Editing a nanobody against a Bacillota histidine kinase

The target is a histidine kinase from Bacillota, possibly a single domain of it: MEEIKFEVPGKPEYIRMVRLSIGSIASVMGFDLDKTDDIKIAVEEACKTISCHGYEGYSDKYEVKCTISDENLTIDVTDFCNLDIFGVSNCENCHKENAIGFYLMKSLMDDVSLDKTEAGQKKIKMVKNK

The starting nanobody, numbered sequentially like the target: QVQLVESGGGLVQPGGRLRLSCAASGFIEDFYLAQWYRQSPGTERELVAAIRTSGNRVDYGDSVKGRFTISRDNAKTTVYLEMNSLKPEDTATYYCSAFRAPDLYWGRGTQVTVSS

Here is the predicted structure of the unmutated complex.
């Protein structure tokens, strides 16, 4: 079992970098083209959904962790939204967009869950079976 | 400005049939994915069926497998849901959804009621 972890600035323009990186990982794991495309779209949607928090859609950064096994790819996307910096966070408004994007992710991946870290950061966990 | 408009809902007896249509205000081949969801009062929306524009790969929710069929009209901007052997538990508002990067679009929904 292998892990690959990277961090990107919490801005929508870096979503393409994350998508490309995950696409490469899926290709190396031997996912077929259809499954690789599903994974790339789901990861991009997770990054967009989790990083748009109502302070004009920005946060400090988000972390993407890939856990690679013989049977599946697990992807954890964690948002480091600093509510103290935002002051008047619209994270409640992000619930509506999170719910919408969550349906797309669920249609593309085999398992999707939304959770929080111990520190209160939002985390999306997605699993795609080979 | 993409608009999705559902039609074909209504009241039907158990064991009956309905065909839902979702008309898009653009070319459907520009979408990666089109989907049907449903929601009953007090529940979360659940996936009913999805169709990829490439290769016509389809997926179904477990509760509708074998009874529902998703399809699309390649010559038009329409996605269909054919619903057979309808049950009272299929009663819900049915929503069309379509994904075209970077956006996910939703229709306003059409009501399906299955009752005697």
């Amino acid at each position: 079992m292998e892990e690959i972890k990277f961090e990107v600035p919490g801005k929508p323009e870096y979503i393409r970098m994350v998508r490309l990186s995950i696409g490469s990982i899926a290709s190396v794991m031997g996912f077929d083209l259809d499954k690789t495309d599903d994974i790339k779209i789901a990861v991009e949607e997770a990054c967009k959904t989790i990083s748009c928090h109502g302070y004009e859609g920005y946060s400090d950064k988000y972390e993407v962790k890939c856990t690679i096994s013989d049977e599946n790819l697990t992807i954890d996307v964690t948002d480091f939204c600093n509510l103290d910096i935002f002051g008047v966070s619209n994270c409640e408004n992000c619930h509506k967009e999170n719910a919408i994007g969550f349906y797309l992710m669920k249609s593309l991946m085999d398992d999707v869950s939304l959770d929080k870290t111990e520190a209160g950061q939002k985390k999306i966990k997605m699993v795609k079976n080979k | 400005q993409v608009q999705l408009v559902e039609s074909g809902g209504g009241l039907v007896q158990p064991g009956g049939r309905l065909r839902l249509s979702c008309a898009a205000s653009g070319f459907i081949e520009d979408f990666y994915l089109a989907q049907w969801y449903r929601q009953s009062p007090g529940t979360e929306r659940e996936l009913v069926a999805a169709i990829r524009t490439s290769g016509n790969r389809v997926d179904y929710g477990d509760s509708v497998k074998g009874r529902f069929t998703i399809s699309r009209d390649n010559a038009k901007t329409t996605v269909y849901l054919e619903m057979n052997s309808l049950k009272p538990e299929d009663t819900a508002t049915y929503y069309c959804s379509a994904f075209r990067a970077p956006d996910l679009y939703w229709g306003r929904g059409t009501q399906v009621t299955v009752s005697s």

All structures and binding changes here are computed predictions, not measurements.

The first step is Q35L, and honestly, the mutant looks like a setback for predicted binding. The binder's Gln35, in CDR1, hydrogen-bonds to the target's Ser107. Leucine has no polar group to continue that bond, which may be why the model cannot place the variant reliably. The starting design remains the best design so far.

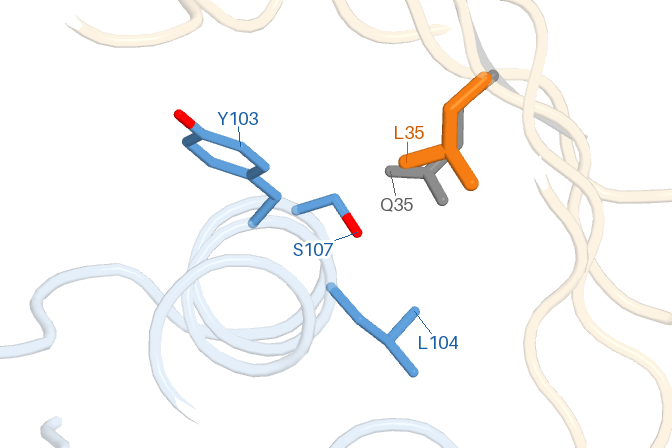
Q35L, with the old side chain in gray, the new one in orange, and the target's Tyr103, Leu104 and Ser107 in blue. Dashes in these pictures mark polar contacts in a single prediction; the text goes by what most predictions agree on, which may be fewer bonds.

Adding R52Y to the binder should make binding weaker. Arg52, in CDR2, forms a salt bridge with the target's Asp38. Tyrosine is bulky and neutral, so it cannot supply the matching charge, and no dependable binding arrangement emerges. Arginine stays.

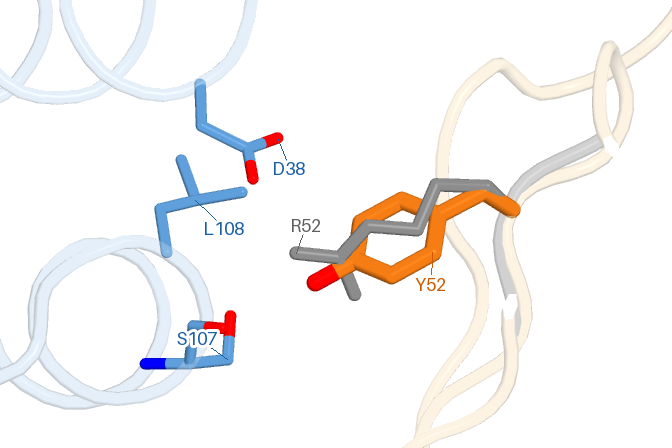
R52Y, overlaid on the earlier design's pose, with the target's Asp38, Ser107 and Leu108.

As long as R52T is included, the binder is expected to underperform the best design so far. Threonine is much smaller than tyrosine, yet the docking is again uncertain. Losing the charge that pairs with Asp38 is therefore a likelier explanation than crowding, and the edit is dropped.

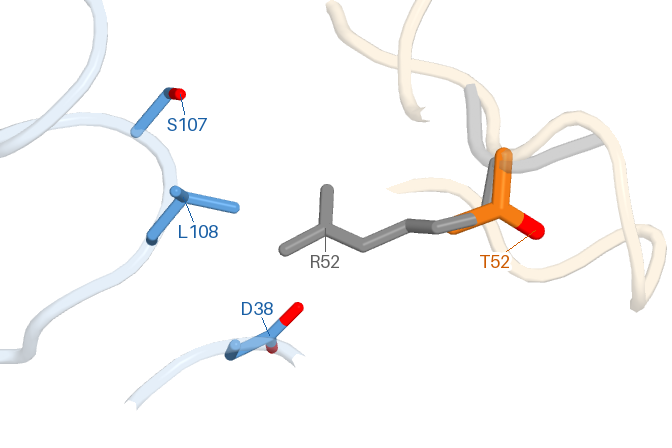
R52T, superimposed on the earlier design's pose, with the target's Asp38, Ser107 and Leu108.

F99L strengthens predicted binding to the target. Phe99, in CDR3, rests against the target's Ile41 and Leu104, whereas the smaller leucine only grazes Ile41. The nanobody also shifts: its Tyr32, Leu33 and Tyr37 gain packing against the target's Asp38, Ser107 and Ile100, respectively. In exchange, its Tyr37 loses a hydrogen bond to the backbone of Tyr103, Arg45 leaves that same residue, and Arg57 gives up a salt bridge with Asp38. The benefit may come from this resettling rather than from leucine's own contacts. F99L is carried forward.

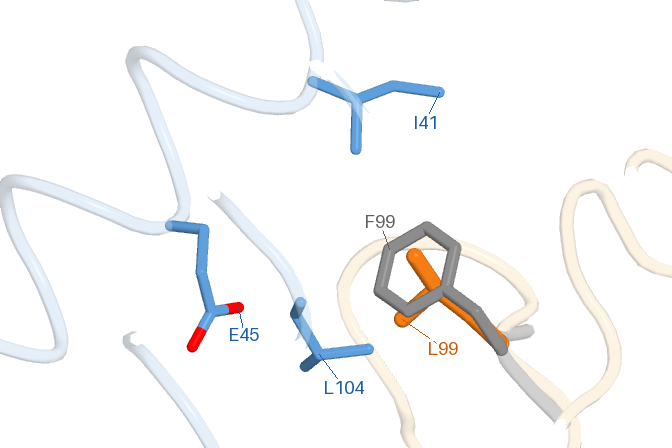
F99L beside the target's Ile41, Glu45 and Leu104.

In the event of A101K, predicted affinity for the target will probably fall sharply. The binder's Ala101, in CDR3, lies against the target's Ile41. A long, charged lysine plausibly fits badly where a methyl group meets a hydrophobic surface, and the variant finds no convincing position. Alanine is retained.

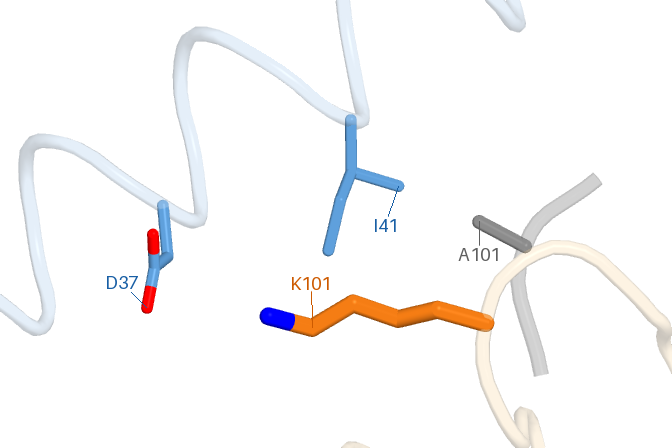
A101K near the target's Asp37 and Ile41.

Honestly, the L104F mutant looks like a large step backward in the prediction. The binder's Leu104, in CDR3, touches the target residue that happens to share its name, Leu104. Phenylalanine is hydrophobic too, but the modelled complex becomes unreliable, suggesting that a rigid ring is the wrong shape here. Leucine stays.

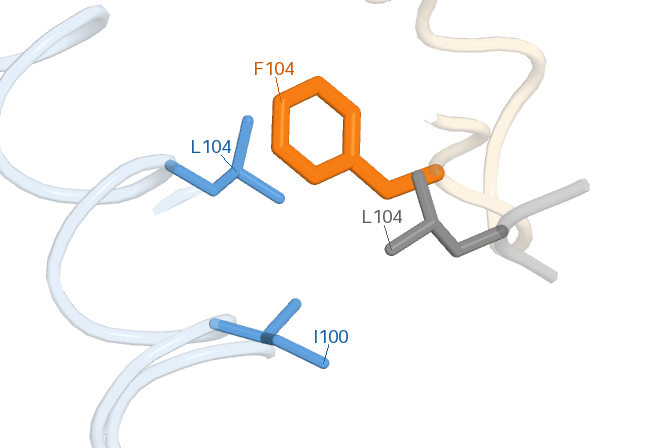
The binder's L104F edit beside the target's Ile100 and Leu104.

Adding Q35M/L99K/P102D should make binding far weaker. Before the edits, the binder's Gln35 bonds to Ser107, Leu99 brushes Ile41, and the backbone of Pro102, in CDR3, hydrogen-bonds to the target's Lys48. Afterward, no trustworthy pose remains. Removing an amide, putting a charge beside a hydrophobic patch and freeing a proline-stiffened loop could each do harm, but their effects cannot be separated. None is kept.

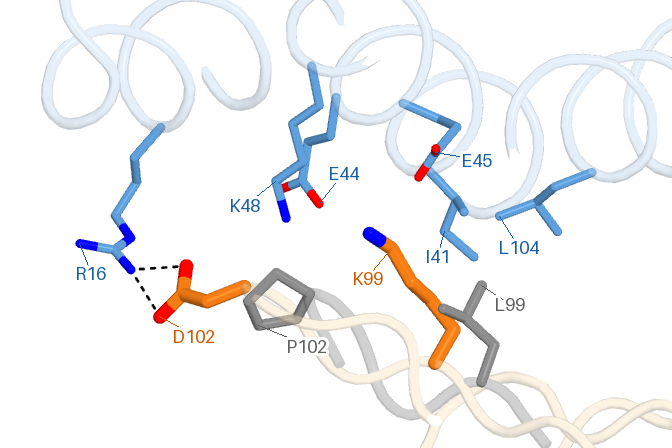
L99K/P102D with the target's Arg16, Ile41, Glu44, Glu45, Lys48 and Leu104.

As long as A50G is included, the binder is predicted to trail the best design so far by a wide margin. Ala50, in CDR2, makes only a glancing contact with the target's Ser107, and glycine makes no consistent one. The binder's Tyr32 also comes away from Leu108, while its Arg52 no longer sits near the like-charged Lys128. These small changes hardly explain so large a drop, though glycine's flexibility might loosen the local structure. The edit is discarded.

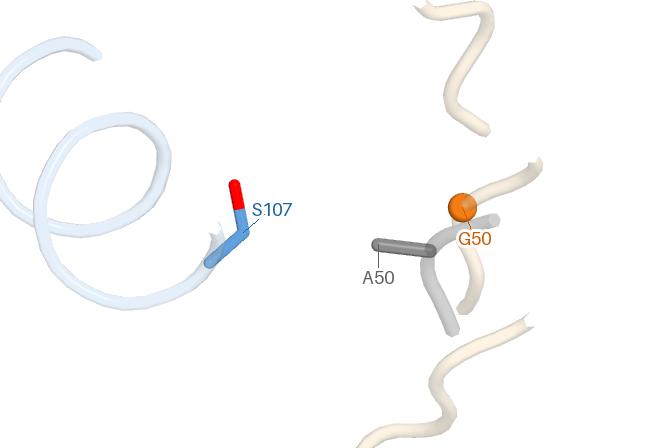
A50G next to the target's Ser107.

Y32F greatly weakens predicted binding to the target. Tyr32, in CDR1, nestles against the target's Asp37, Asp38, Ile41 and Leu108, and hydrogen-bonds to the Asp38 side chain and the backbones of Asp34 and Asp38. Phenylalanine keeps the ring and removes only the hydroxyl, yet the model can no longer dock the binder with confidence. That points to the hydroxyl as an anchor, and tyrosine stays.

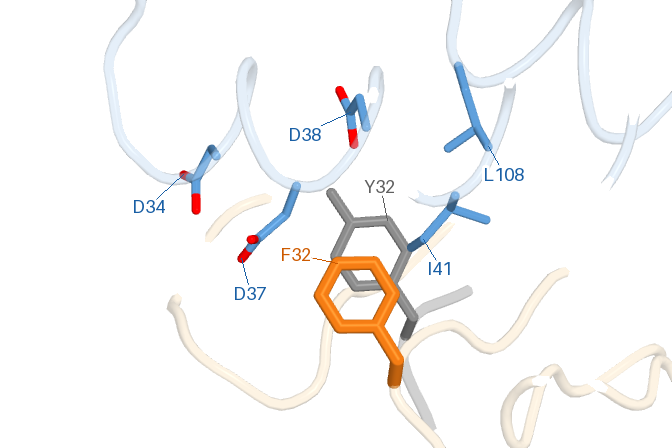
Y32F among the target's Asp34, Asp37, Asp38, Ile41 and Leu108.

In the event of S54T/L99W/P102Q, predicted affinity will probably decrease steeply. The binder's Ser54, in CDR2, lightly touches the target's Asp34, Leu99 skims Ile41, and Pro102 bonds through its backbone to Lys48. The triple mutant has no settled placement. Tryptophan may be too large, or the loop may need its proline, but this step cannot assign blame. All three are set aside.

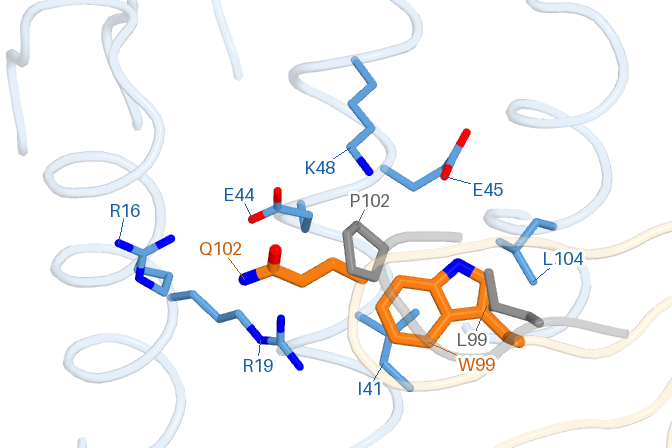
L99W/P102Q with the target's Arg16, Arg19, Ile41, Glu44, Glu45, Lys48 and Leu104.

Honestly, the R52S mutant looks like a major predicted loss. The binder's Arg52 pairs with Asp38, although it also lies close to the target's positively charged Lys128. Serine would remove that repulsion along with the salt bridge, and its pose is uncertain. As with tyrosine and threonine, a hydroxyl seems a poor substitute for a charge, so the edit is rejected.

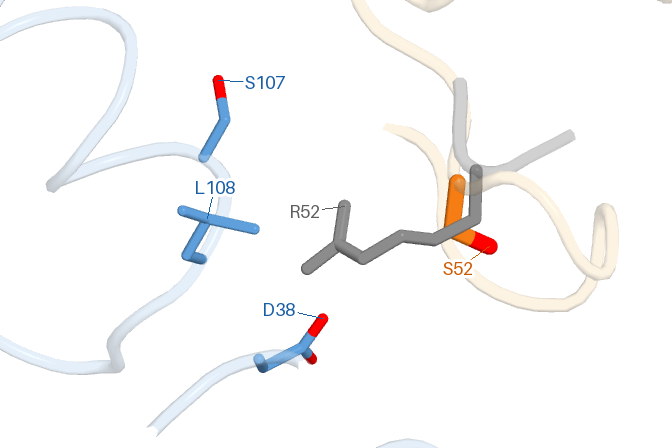
R52S, placed on the earlier design's pose, with the target's Asp38, Ser107 and Leu108.

Adding R52K should make binding tighter. Where arginine bridges to the target's Asp38 alone, lysine forms salt bridges with both Asp34 and Asp38, and the close approach to Lys128 disappears. This position apparently needs a positive charge, and lysine's compact tip seems to place it better. R52K joins F99L in the best design so far.

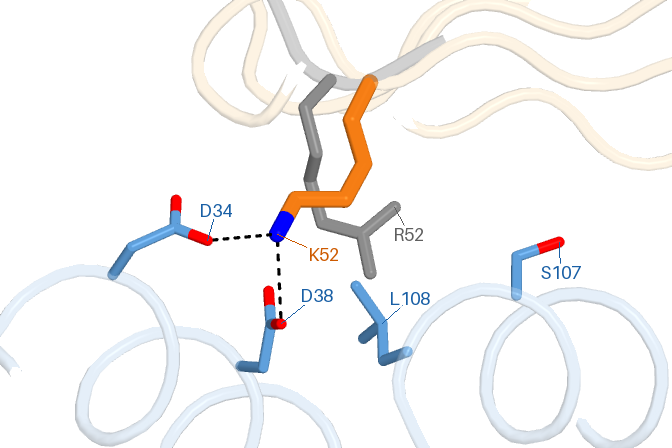
R52K with the target's Asp34, Asp38, Ser107 and Leu108.

As long as I28T/N56T/L99F is included, the binder is expected to outbind the best design so far. Position 28, in CDR1, has no lasting target contact with either side chain. In CDR2, Thr56 hydrogen-bonds to and leans on the target's Asp34, where Asn56 had no stable partner. The restored Phe99 sits against the target's Ile41 and Leu104, which leucine only brushed.

Elsewhere, the binder's Lys52 now also packs against Asp38, and its Arg57 gains contact with Ser107 and a hydrogen bond to the Leu108 backbone, while Ala101 leaves Ile41. No single edit can take the credit. In particular, since F99L helped earlier, phenylalanine may either suit these new surroundings or simply be tolerated. All three edits are carried forward.

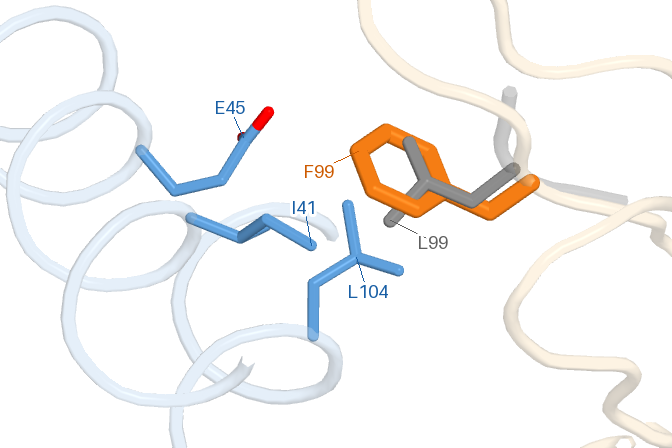
L99F beside the target's Ile41, Glu45 and Leu104.

Q35F weakens predicted binding considerably. The ring reaches the target's Leu104, and the binder's Leu33 gains contact with Leu108, but Gln35's hydrogen bond to Ser107 is gone. In CDR2, Ser54 loses its hydrogen bond to Asp34, Thr56 its packing there, and Arg57 its bond to the Ser107 backbone. Together with Q35L, this suggests that hydrophobic contact cannot replace the polar link. Glutamine stays.

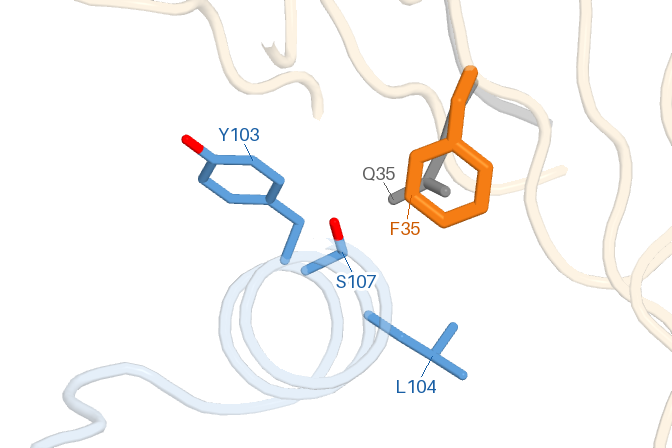
Q35F with the target's Tyr103, Leu104 and Ser107.

In the event of L33R, predicted affinity will probably drop a long way. The binder's Leu33, in CDR1, rests on the target's Ser107, and with arginine there the model finds no credible arrangement. A long, charged side chain may be hard to bury in this largely uncharged area. The edit is not adopted.

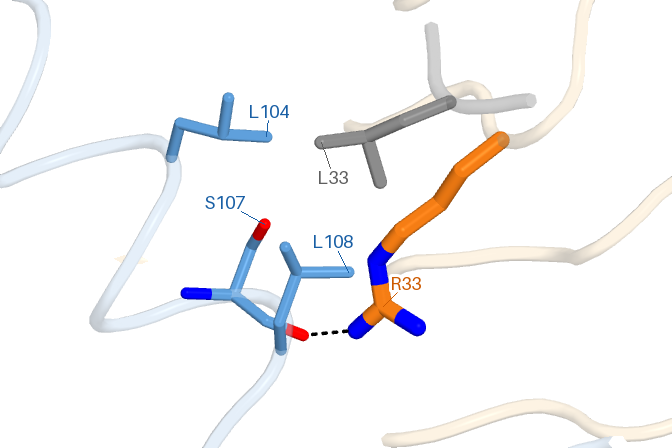
L33R near the target's Leu104, Ser107 and Leu108.

The best design overall differs from the start by I28T/R52K/N56T, with position 99 back to phenylalanine. It is predicted to bind far better than the starting nanobody, and its interface is modelled with confidence.

Its sequence is: QVQLVESGGGLVQPGGRLRLSCAASGFTEDFYLAQWYRQSPGTERELVAAIKTSGTRVDYGDSVKGRFTISRDNAKTTVYLEMNSLKPEDTATYYCSAFRAPDLYWGRGTQVTVSS

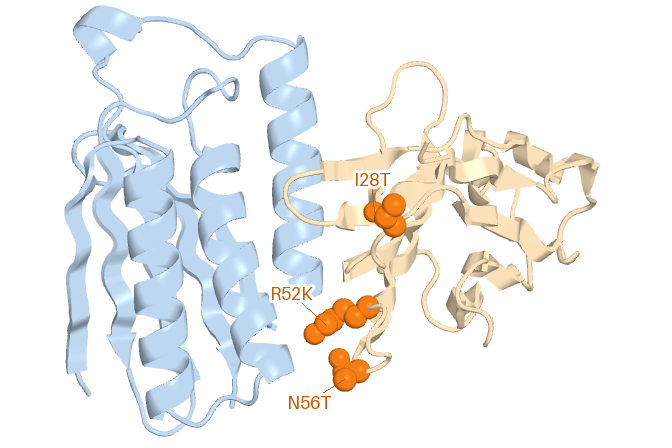
The whole final complex, with the target in pale blue, the binder in pale orange and the side chains that differ from the start as orange spheres.

The predictions favor a binder that meets the target's helical Asp34 and Asp38 with a positive charge and hydrogen bonds. That means lysine at binder position 52 and tyrosine, hydroxyl included, at 32, with Ser54 and Thr56 also bonding to Asp34. Around the target's Ser107, they favor glutamine at 35, leucine at 33 and alanine at 50, while the binder's Arg57 bonds to the backbone from Lys106 to Met109.

The target's Ile41 and Leu104 suit phenylalanine or leucine at binder position 99, and its Ile100 and Tyr103 are covered by the framework residues Tyr37, Leu47 and Trp106. The predictions argue against neutral side chains at binder position 52, hydrophobic ones at 35, long positive ones at 33 or 101, glycine at 50, and phenylalanine at 32 or 104.